Researcher: A loop glutamate, touched by both framework and CDR3 of our nanobody, marks this site on the small ribosomal subunit protein uS19 of Saccharomyces cerevisiae.

The target is: SQAVNAKKRVFKTHSYRGVDLEKLLEMSTEDFVKLAPARVRRRFARGMTSKPAGFMKKLRAAKLAAPENEKPAPVRTHMRNMIIVPEMIGSVVGIYNGKAFNQVEIRPEMLGHYLGEFSITYTPVRHGRAGATTSRFIPLK

The starting nanobody is: QLQLVESGGGLVQAGGSMRLSCAASRNEIIRSMGWHRQAPGKQRELVAKILRKGIIYADSVKGRFTISRDNTKNTVYLQMNSLKVEDTAVYYCAARAPLSFTAYWGQGTQVTVSS

A model of the two together, with the target as the first chain:
């Protein structure tokens, strides 16, 4: 029930620094970096050659290999400090949190953030979800 | 809703060439497009798939078939050279929207390779 609405909503409402989702999805990493804040540009200027081309290649391969109507296979990584770029949208990434790899589907809202922001460092608890911070969230409504 | 229209199929002699086209509606952004085929009595199989970056081919067509995409027209092409009788099948176009894992399929176009 939500898939059609979610697709339309994401297509029409999301933007990053004035560029809508349609253009973002067609954008190269180089063009995205030019659009990004100065701190992101400086990071890419210094670390672009050290960024594992292999990780991006694995993400591409997983998308190509994915059967119809299935998500791409997860690609695991320890690179919590990698910036999320448009090519990564639609990939499934296993992000290391110190004990395990948390699977995260990369969405447009995550652009420009570090991968690690989406894999919460857990104190081990029995119920599996580290919702302690979210369970302390008090709804304003 | 995304609609896909295949064209270009027909009868061709072995060793010949044929070009298939698949046009997608302009109402959606398309992440990937590709071609599948289904011969009588067999399961549908991938022939070629193209993303913004990256192309994959089935081993059976590598070197003979070329997939290409015109993003300005949301159209994908399959150039089929050195056709063999075993290439005979219904060829289906498939496409995926960027945030959907559900593929959209065309109605198919028959390709028949005679000896």
């Amino acid at each position: 029930s939500q898939a059609v609405n979610a697709k339309k909503r994401v297509f029409k409402t999301h933007s990053y620094r004035g560029v809508d989702l349609e253009k973002l999805l067609e954008m190269s990493t180089e063009d995205f970096v030019k659009l990004a804040p100065a701190r992101v540009r400086r990071r890419f200027a210094r670390g672009m050659t050290s960024k594992p081309a292999g990780f991006m290649k694995k993400l591409r391969a997983a998308k190509l290999a994915a059967p119809e109507n299935e998500k791409p296979a997860p690609v695991r990584t320890h690179m919590r400090n990698m910036i999320i770029v448009p090519e990564m949208i639609g990939s499934v990434v296993g992000i290391y949190n110190g004990k395990a790899f948390n699977q995260v589907e990369i969405r447009p809202e995550m652009l420009g953030h570090y991968l690690g922001e989406f894999s919460i460092t857990y104190t081990p608890v029995r119920h599996g979800r580290a919702g302690a911070t979210t369970s302390r969230f008090i709804p304003l409504k | 809703q995304l609609q896909l229209v295949e064209s270009g199929g027909g009868l061709v002699q072995a060793g010949g060439s044929m070009r298939l086209s698949c046009a997608a509606s302009r109402n959606e952004i398309i992440r990937s497009m590709g071609w599948h085929r289904q011969a009588p009595g067999k399961q549908r199989e991938l022939v070629a798939k193209i993303l913004r970056k990256g192309i994959i081919y089935a081993d059976s067509v590598k070197g003979r078939f070329t997939i290409s995409r015109d993003n300005t027209k949301n159209t994908v092409y399959l150039q089929m050279n050195s056709l063999k009788v075993e290439d005979t099948a219904v060829y289906y176009c498939a496409a995926r929207a960027p945030l959907s894992f559900t593929a959209y399929w065309g109605q198919g176009t028959q390709v028949t390779v005679s000896s």

Modeller: That is the target's Glu68, met by the binder's His36, Ala103 and Trp105. Numbering is sequential along each chain, not an antibody scheme. All structures and outcomes here are computed, not measured. Each round alters the incumbent, the best binder so far.

Researcher: The binder's Leu51, in CDR2, rests against the target's Lys63 and Leu64. True or false: tyrosine in place of Leu51 would cost some binding.

Modeller: True, predicted binding falls. No reliable pose emerges, so crowding by the larger ring is only a guess.

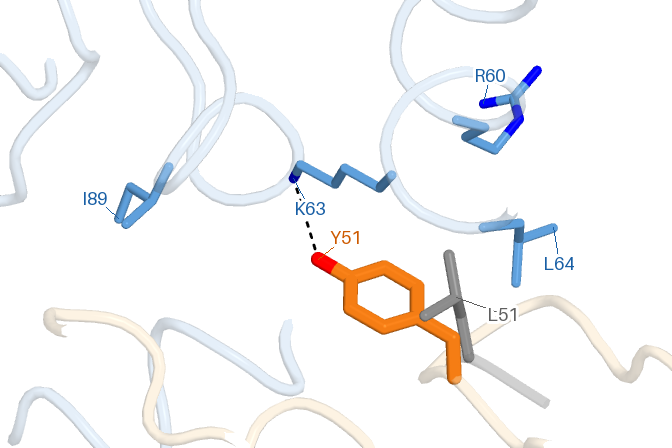
Tyrosine (orange) in place of the binder's Leu51 (gray), with target Arg60, Lys63, Leu64 and Ile89 (blue). Throughout, dashed lines are the polar contacts of just the one model drawn; the discussion ignores those that don't recur across predictions.

Researcher: Neighbouring Arg52 touches the target's Glu26 and hydrogen-bonds to its backbone. Would asparagine in place of Arg52 make binding weaker or stronger?

Modeller: Probably neither; the predictions are roughly equal. Asparagine only grazes that stretch, but the binder's Arg31 finds new backbone hydrogen bonds at target Glu22 and Leu25, perhaps compensating. Arg52 stays.

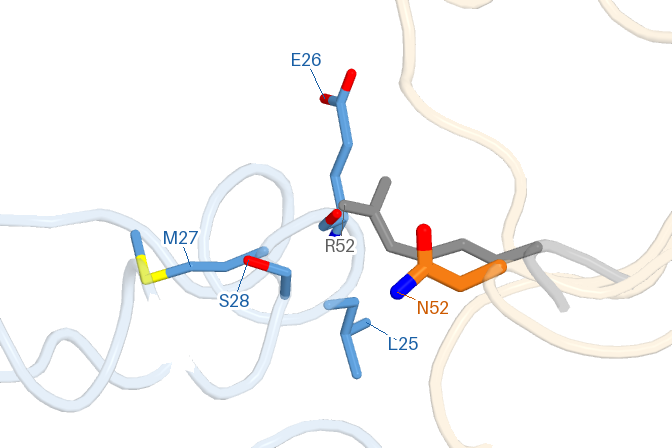
Asparagine in place of Arg52, with target Leu25 through Ser28.

Researcher: Would you expect lysine in place of Arg52, at that same contact, to help engagement?

Modeller: No, predicted engagement seems unaffected. Lysine keeps the hydrogen bond to the target's Glu26 backbone, so arginine's branched tip looks dispensable. The incumbent stands.

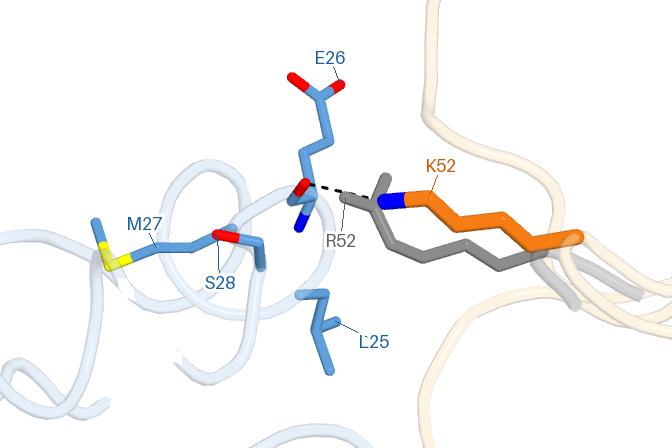
Lysine in place of Arg52, with target Leu25 through Ser28.

Researcher: In CDR3, Phe101 lies against target Glu70, Lys71, Pro72 and Glu105, and bonds backbone to backbone with Asn69. What is expected from tyrosine in place of Phe101?

Modeller: Slightly improved binding is predicted, and Tyr101 joins the incumbent. The ring keeps its neighbours and, though the Asn69 bond goes, gains a hydrogen bond to the target's Gly90 backbone. The added hydroxyl plausibly explains the benefit.

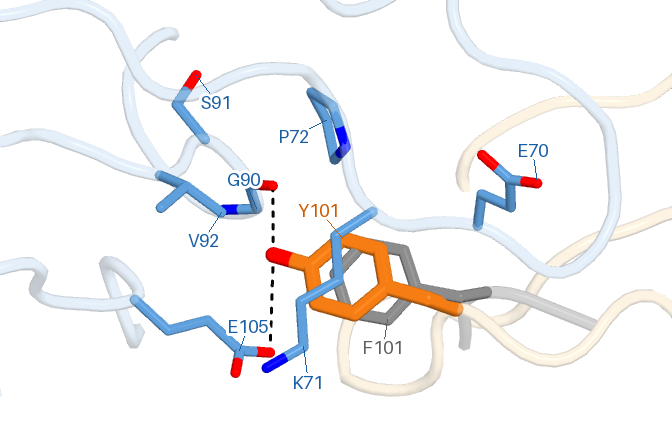
Tyrosine in place of Phe101, with target Glu70, Lys71, Pro72, Gly90 and Glu105.

Researcher: The binder's Ile56 touches target Leu64, while its Ala103 touches target Glu68 and bonds through its backbone to Asn69. Does methionine in place of Ile56, with asparagine in place of Ala103, improve complementarity?

Modeller: No, modelled binding is about unchanged, and neither is kept. Methionine covers target Leu64 and Ala65, and asparagine hydrogen-bonds to Glu68. However, the binder's Lys49 loses a salt bridge to that glutamate, so gains and losses may cancel.

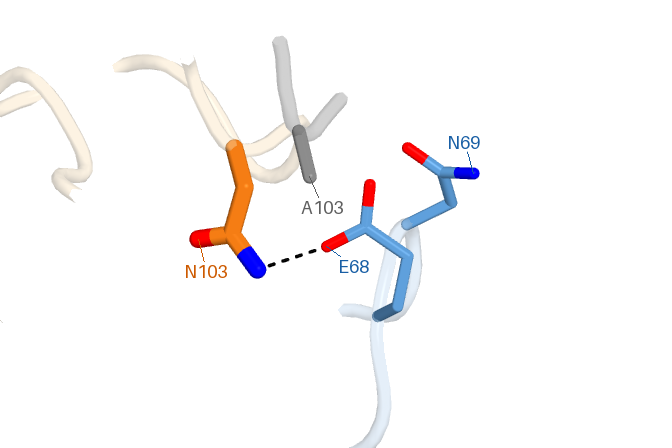
Asparagine in place of Ala103, with target Glu68 and Asn69.

Researcher: Besides that bridge, Lys49 bonds to the target backbone at Leu64 and Ala66. The binder's Ala94 touches target Glu68. Does tryptophan in place of Lys49, with serine in place of Ala94, reduce affinity?

Modeller: Yes, predicted affinity drops sharply, leaving no dependable pose. Losing lysine's polar contacts is a plausible cause, but the two replacements cannot be separated.

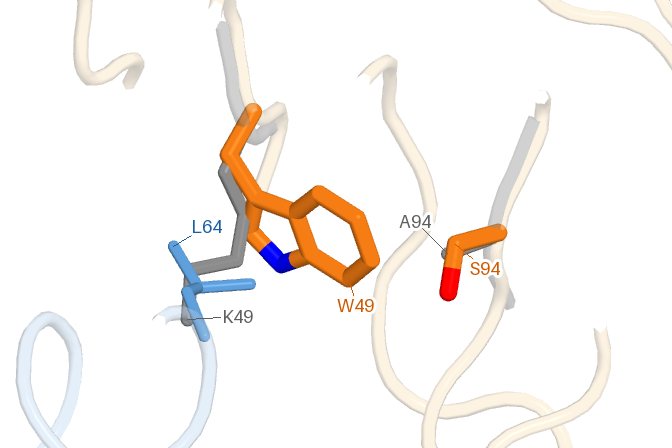
Tryptophan in place of Lys49 and serine in place of Ala94, with target Leu64 and the old binder overlaid on the new pose.

Researcher: True or false: glutamate in place of Ile56, which leans on the target's Leu64, would cost binding.

Modeller: True, the predicted loss is large, and the binder's placement becomes uncertain. A carboxylate beside leucine probably gives up water without gaining a polar partner.

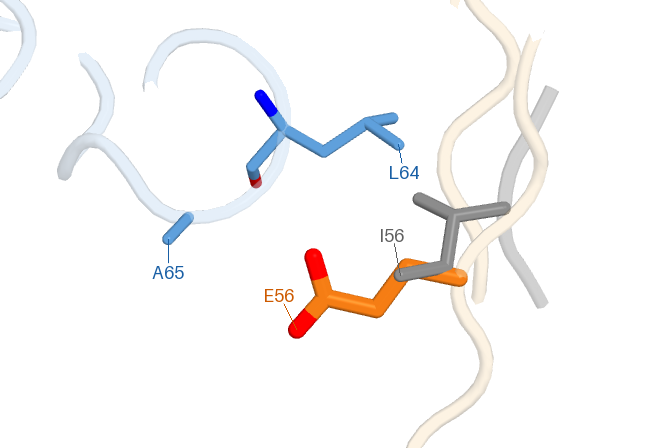
Glutamate in place of Ile56, with target Leu64 and Ala65.

Researcher: CDR3's Leu99 contacts target Pro108. Would isoleucine in place of Leu99 weaken or strengthen binding?

Modeller: Probably neither; computed binding is similar, so leucine stays. Isoleucine reaches the same proline, suggesting that either hydrophobic shape serves.

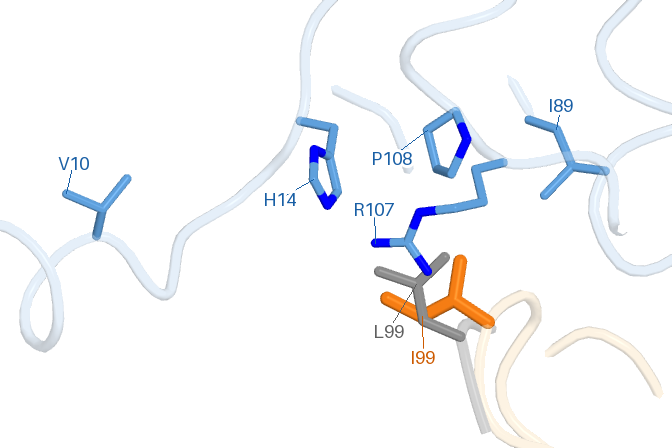
Isoleucine in place of Leu99, with target Val10, His14, Ile89, Arg107 and Pro108.

Researcher: CDR3's Arg96 forms a salt bridge with target Glu68 and bonds to the backbone of Pro67 and Glu70. Would you expect lysine in place of Arg96 to help?

Modeller: Yes, it is predicted to help slightly, and Lys96 is carried forward. It keeps the bridge without those backbone bonds, while the binder's Leu99 gains contact with target Phe11. These contacts do not clearly explain the improvement.

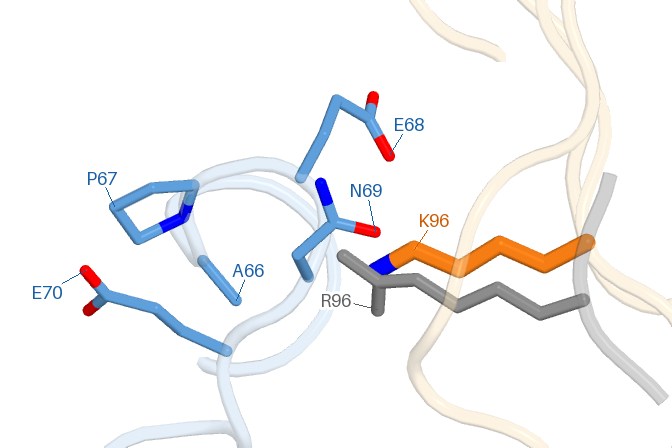
Lysine in place of Arg96, with target Ala66 through Glu70.

Researcher: In this new incumbent, Ile56 still touches target Leu64. What is the expected outcome of glutamate in place of Ile56 now?

Modeller: Predicted binding is again greatly impaired, with no trustworthy pose. That strengthens the inference that negative charge is unwelcome here.

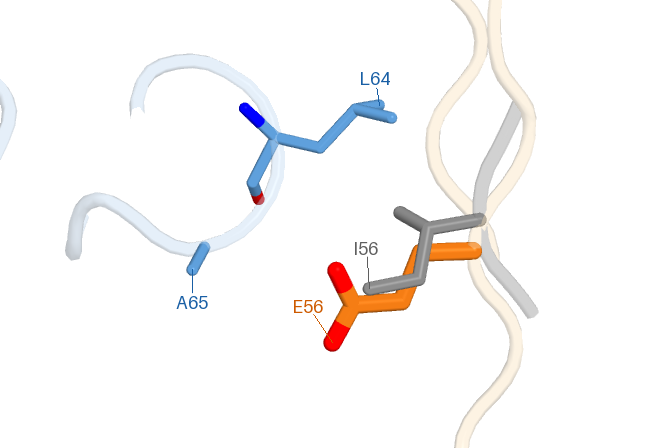
Glutamate in place of Ile56, beside target Leu64 and Ala65.

Researcher: Take leucine in place of Arg52 and tryptophan in place of Ile56, where the binder meets target Glu26 and Leu64 respectively. Does complementarity improve?

Modeller: No, modelled binding worsens and the pose is unresolved. Leucine's side chain cannot hydrogen-bond, and tryptophan may be too bulky; either or both could be responsible.

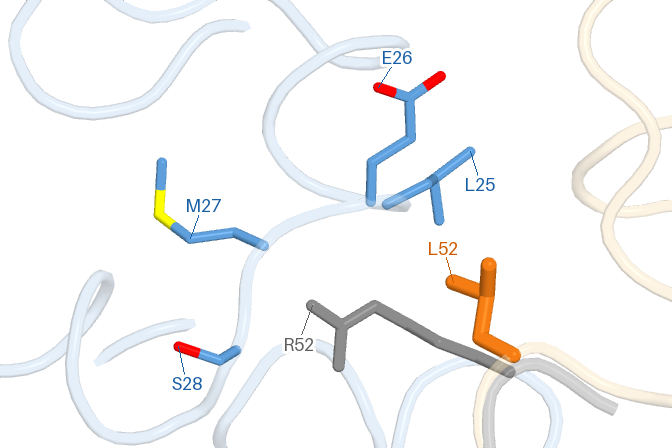
Leucine in place of Arg52, with target Leu25 through Ser28.

Researcher: Arg52 still bonds to the target's Glu26 backbone. Does lysine in place of Arg52 reduce this incumbent's affinity?

Modeller: No, predicted affinity stays about as it is, and arginine remains. Lysine bonds to the target backbone at Glu26 and Met27, apparently doing an equivalent job.

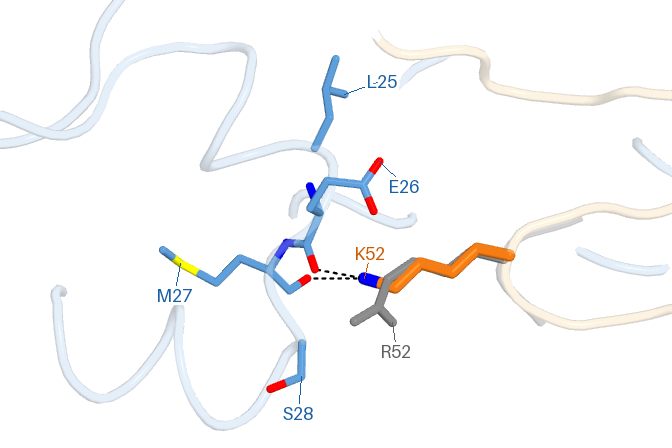
Lysine in place of Arg52, beside target Leu25 through Ser28.

Researcher: The binder's Leu51 contacts target Lys63 and Leu64, and its Lys53 lies against the target's similarly charged Arg60. True or false: tyrosine in place of Leu51, with glutamate in place of Lys53, would cost binding.

Modeller: True, a great deal by prediction, and no credible pose remains. Tyrosine is suspect, given its earlier result alone, but this pair cannot reveal glutamate's share.

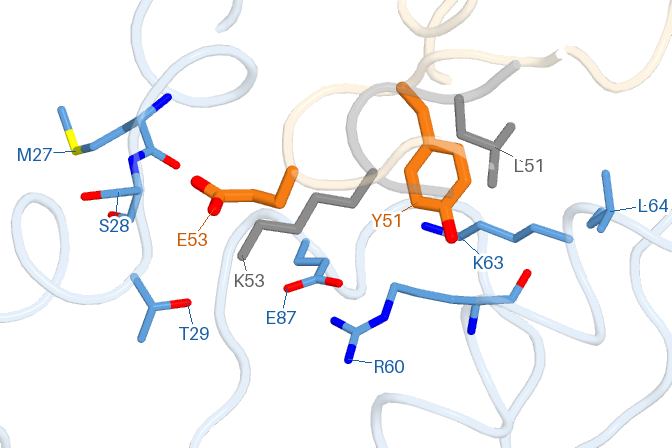
Tyrosine in place of Leu51 and glutamate in place of Lys53, with target Arg60, Lys63, Leu64 and Glu87.

Researcher: CDR2's Ile55 only brushes target Leu64. Would threonine in place of Ile55 make binding weaker or stronger?

Modeller: Probably neither; the predictions are close, so isoleucine stays. Threonine is just as peripheral, which may explain the tolerance.

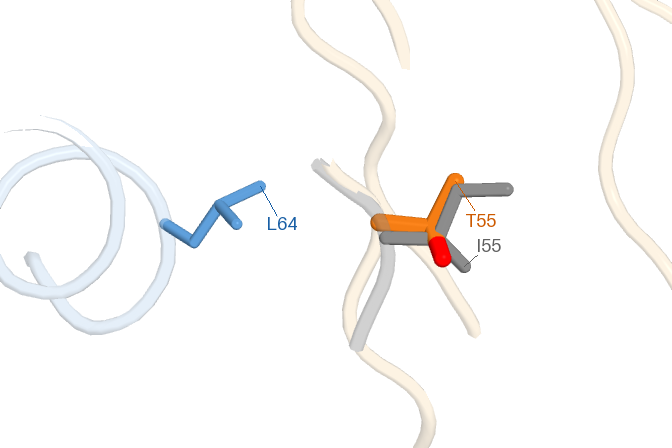
Threonine in place of Ile55, with target Leu64.

Researcher: Would you expect glutamate in place of Lys53 alone, beside the target's Arg60, to help engagement?

Modeller: No, modelled engagement seems unaffected, and lysine stays. Glutamate lies against target Arg60, Lys63 and Leu64 without forming a salt bridge. The pose shifts and trades contacts elsewhere, perhaps offsetting any relief from repulsion. The earlier pair's loss therefore probably reflects tyrosine or the combination.

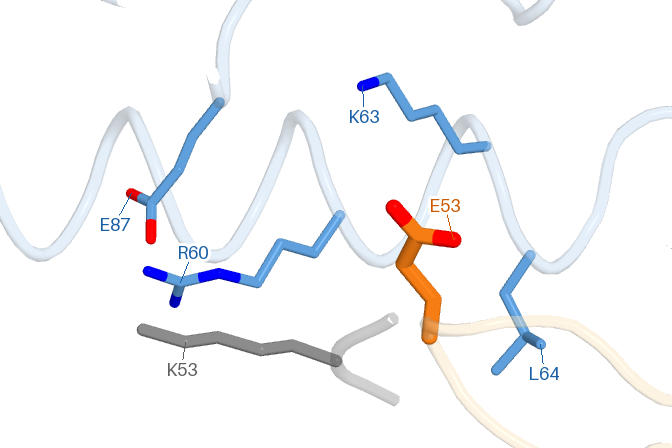
Glutamate in place of Lys53, with target Arg60, Lys63, Leu64 and Glu87.

Researcher: The binder's Tyr101 nestles against target Glu70, Lys71, Pro72 and Glu105 and bonds to Gly90. Does threonine in place of Tyr101 improve complementarity?

Modeller: No, predicted binding becomes far worse, without a settled pose. Threonine has a hydroxyl too, but presumably lacks the ring's reach and broad packing surface.

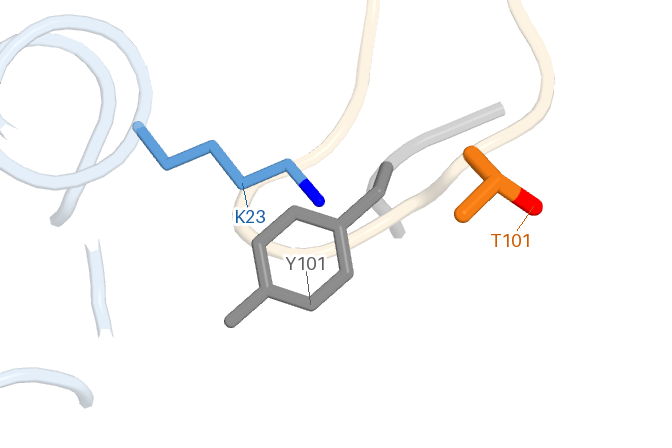
Threonine in place of Tyr101, with target Lys23 and the old binder overlaid on the new pose.

Researcher: CDR2's Gly54 hardly reaches target Leu64. Does glutamate in place of Gly54 reduce affinity?

Modeller: No, computed affinity is much the same, and glycine stays. Glutamate contacts target Arg60 and Leu64 while the binder's Lys53 and Ile56 let go of them, which looks like an even exchange.

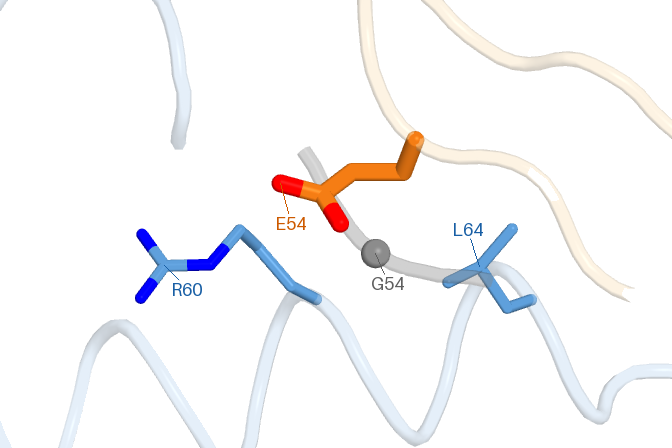
Glutamate in place of Gly54, with target Arg60 and Leu64.

Researcher: CDR3's Pro98 touches target Phe11 and Leu25, and its Ala103 meets target Glu68 and Asn69. What is expected from valine in place of Pro98 with threonine in place of Ala103?

Modeller: Greatly improved binding is predicted, and both are kept. Valine retains the Leu25 contact, and threonine adds a hydrogen bond to the Asn69 backbone. The pose shifts: the binder's Arg69 gains a salt bridge to target Glu26, while its Lys96 loses the one to Glu68. Removing proline's constraint may let the loop resettle, and the new bond may secure it, but neither replacement can be credited alone.

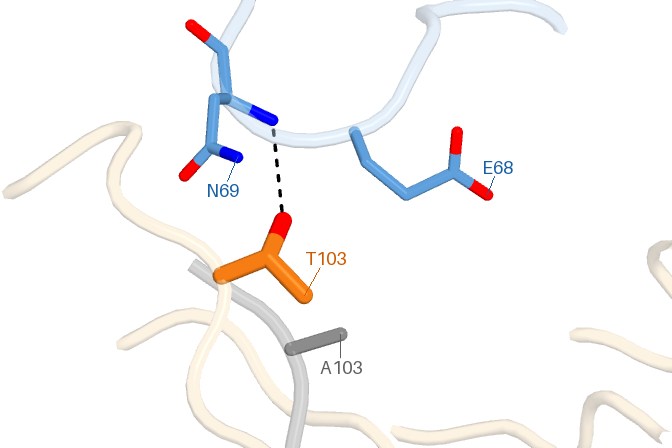
Threonine in place of Ala103, with target Glu68 and Asn69.

Researcher: Which design is best overall?

Modeller: The one carrying Lys96, Val98, Tyr101 and Thr103. It is predicted to bind far better than the start, with moderate confidence in its interface.

Its sequence is: QLQLVESGGGLVQAGGSMRLSCAASRNEIIRSMGWHRQAPGKQRELVAKILRKGIIYADSVKGRFTISRDNTKNTVYLQMNSLKVEDTAVYYCAAKAVLSYTTYWGQGTQVTVSS

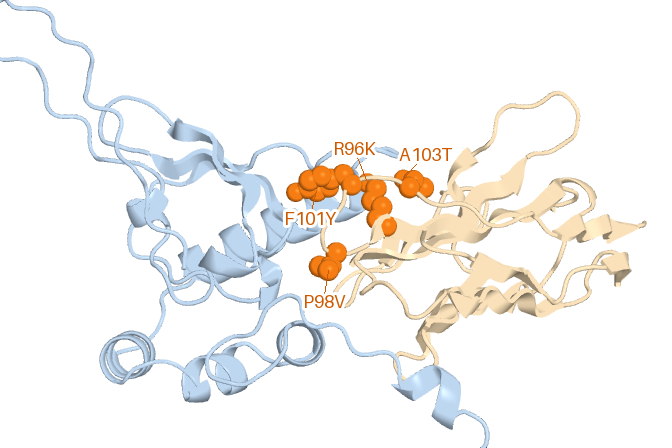
The final complex, with the target pale blue, the binder pale orange and side chains differing from the start as orange spheres.

Researcher: What does this target want from a binder?

Modeller: In CDR3, the predictions favor an aromatic ring at 101, preferably tyrosine reaching the target's Gly90 backbone, and valine at 98 together with threonine at 103. Lysine has a slight edge at 96, and either leucine or isoleucine suits 99. The binder's His36 and Trp105 meet target Glu68, and its Ile29 meets target Phe11 and Leu21, though those positions are untested.

In CDR2, they favor aliphatic side chains at 51 and 56 around the target's Leu64, probably lysine at 49 for the nearby backbone, and perhaps a hydrogen-bond donor at 52. Positions 53 to 55 tolerate the single replacements tried, without gain. They argue against tyrosine at 51, glutamate at 56 and shrinking 101 to threonine and, less certainly because the evidence comes from pairs, against tryptophan at 49 or 56.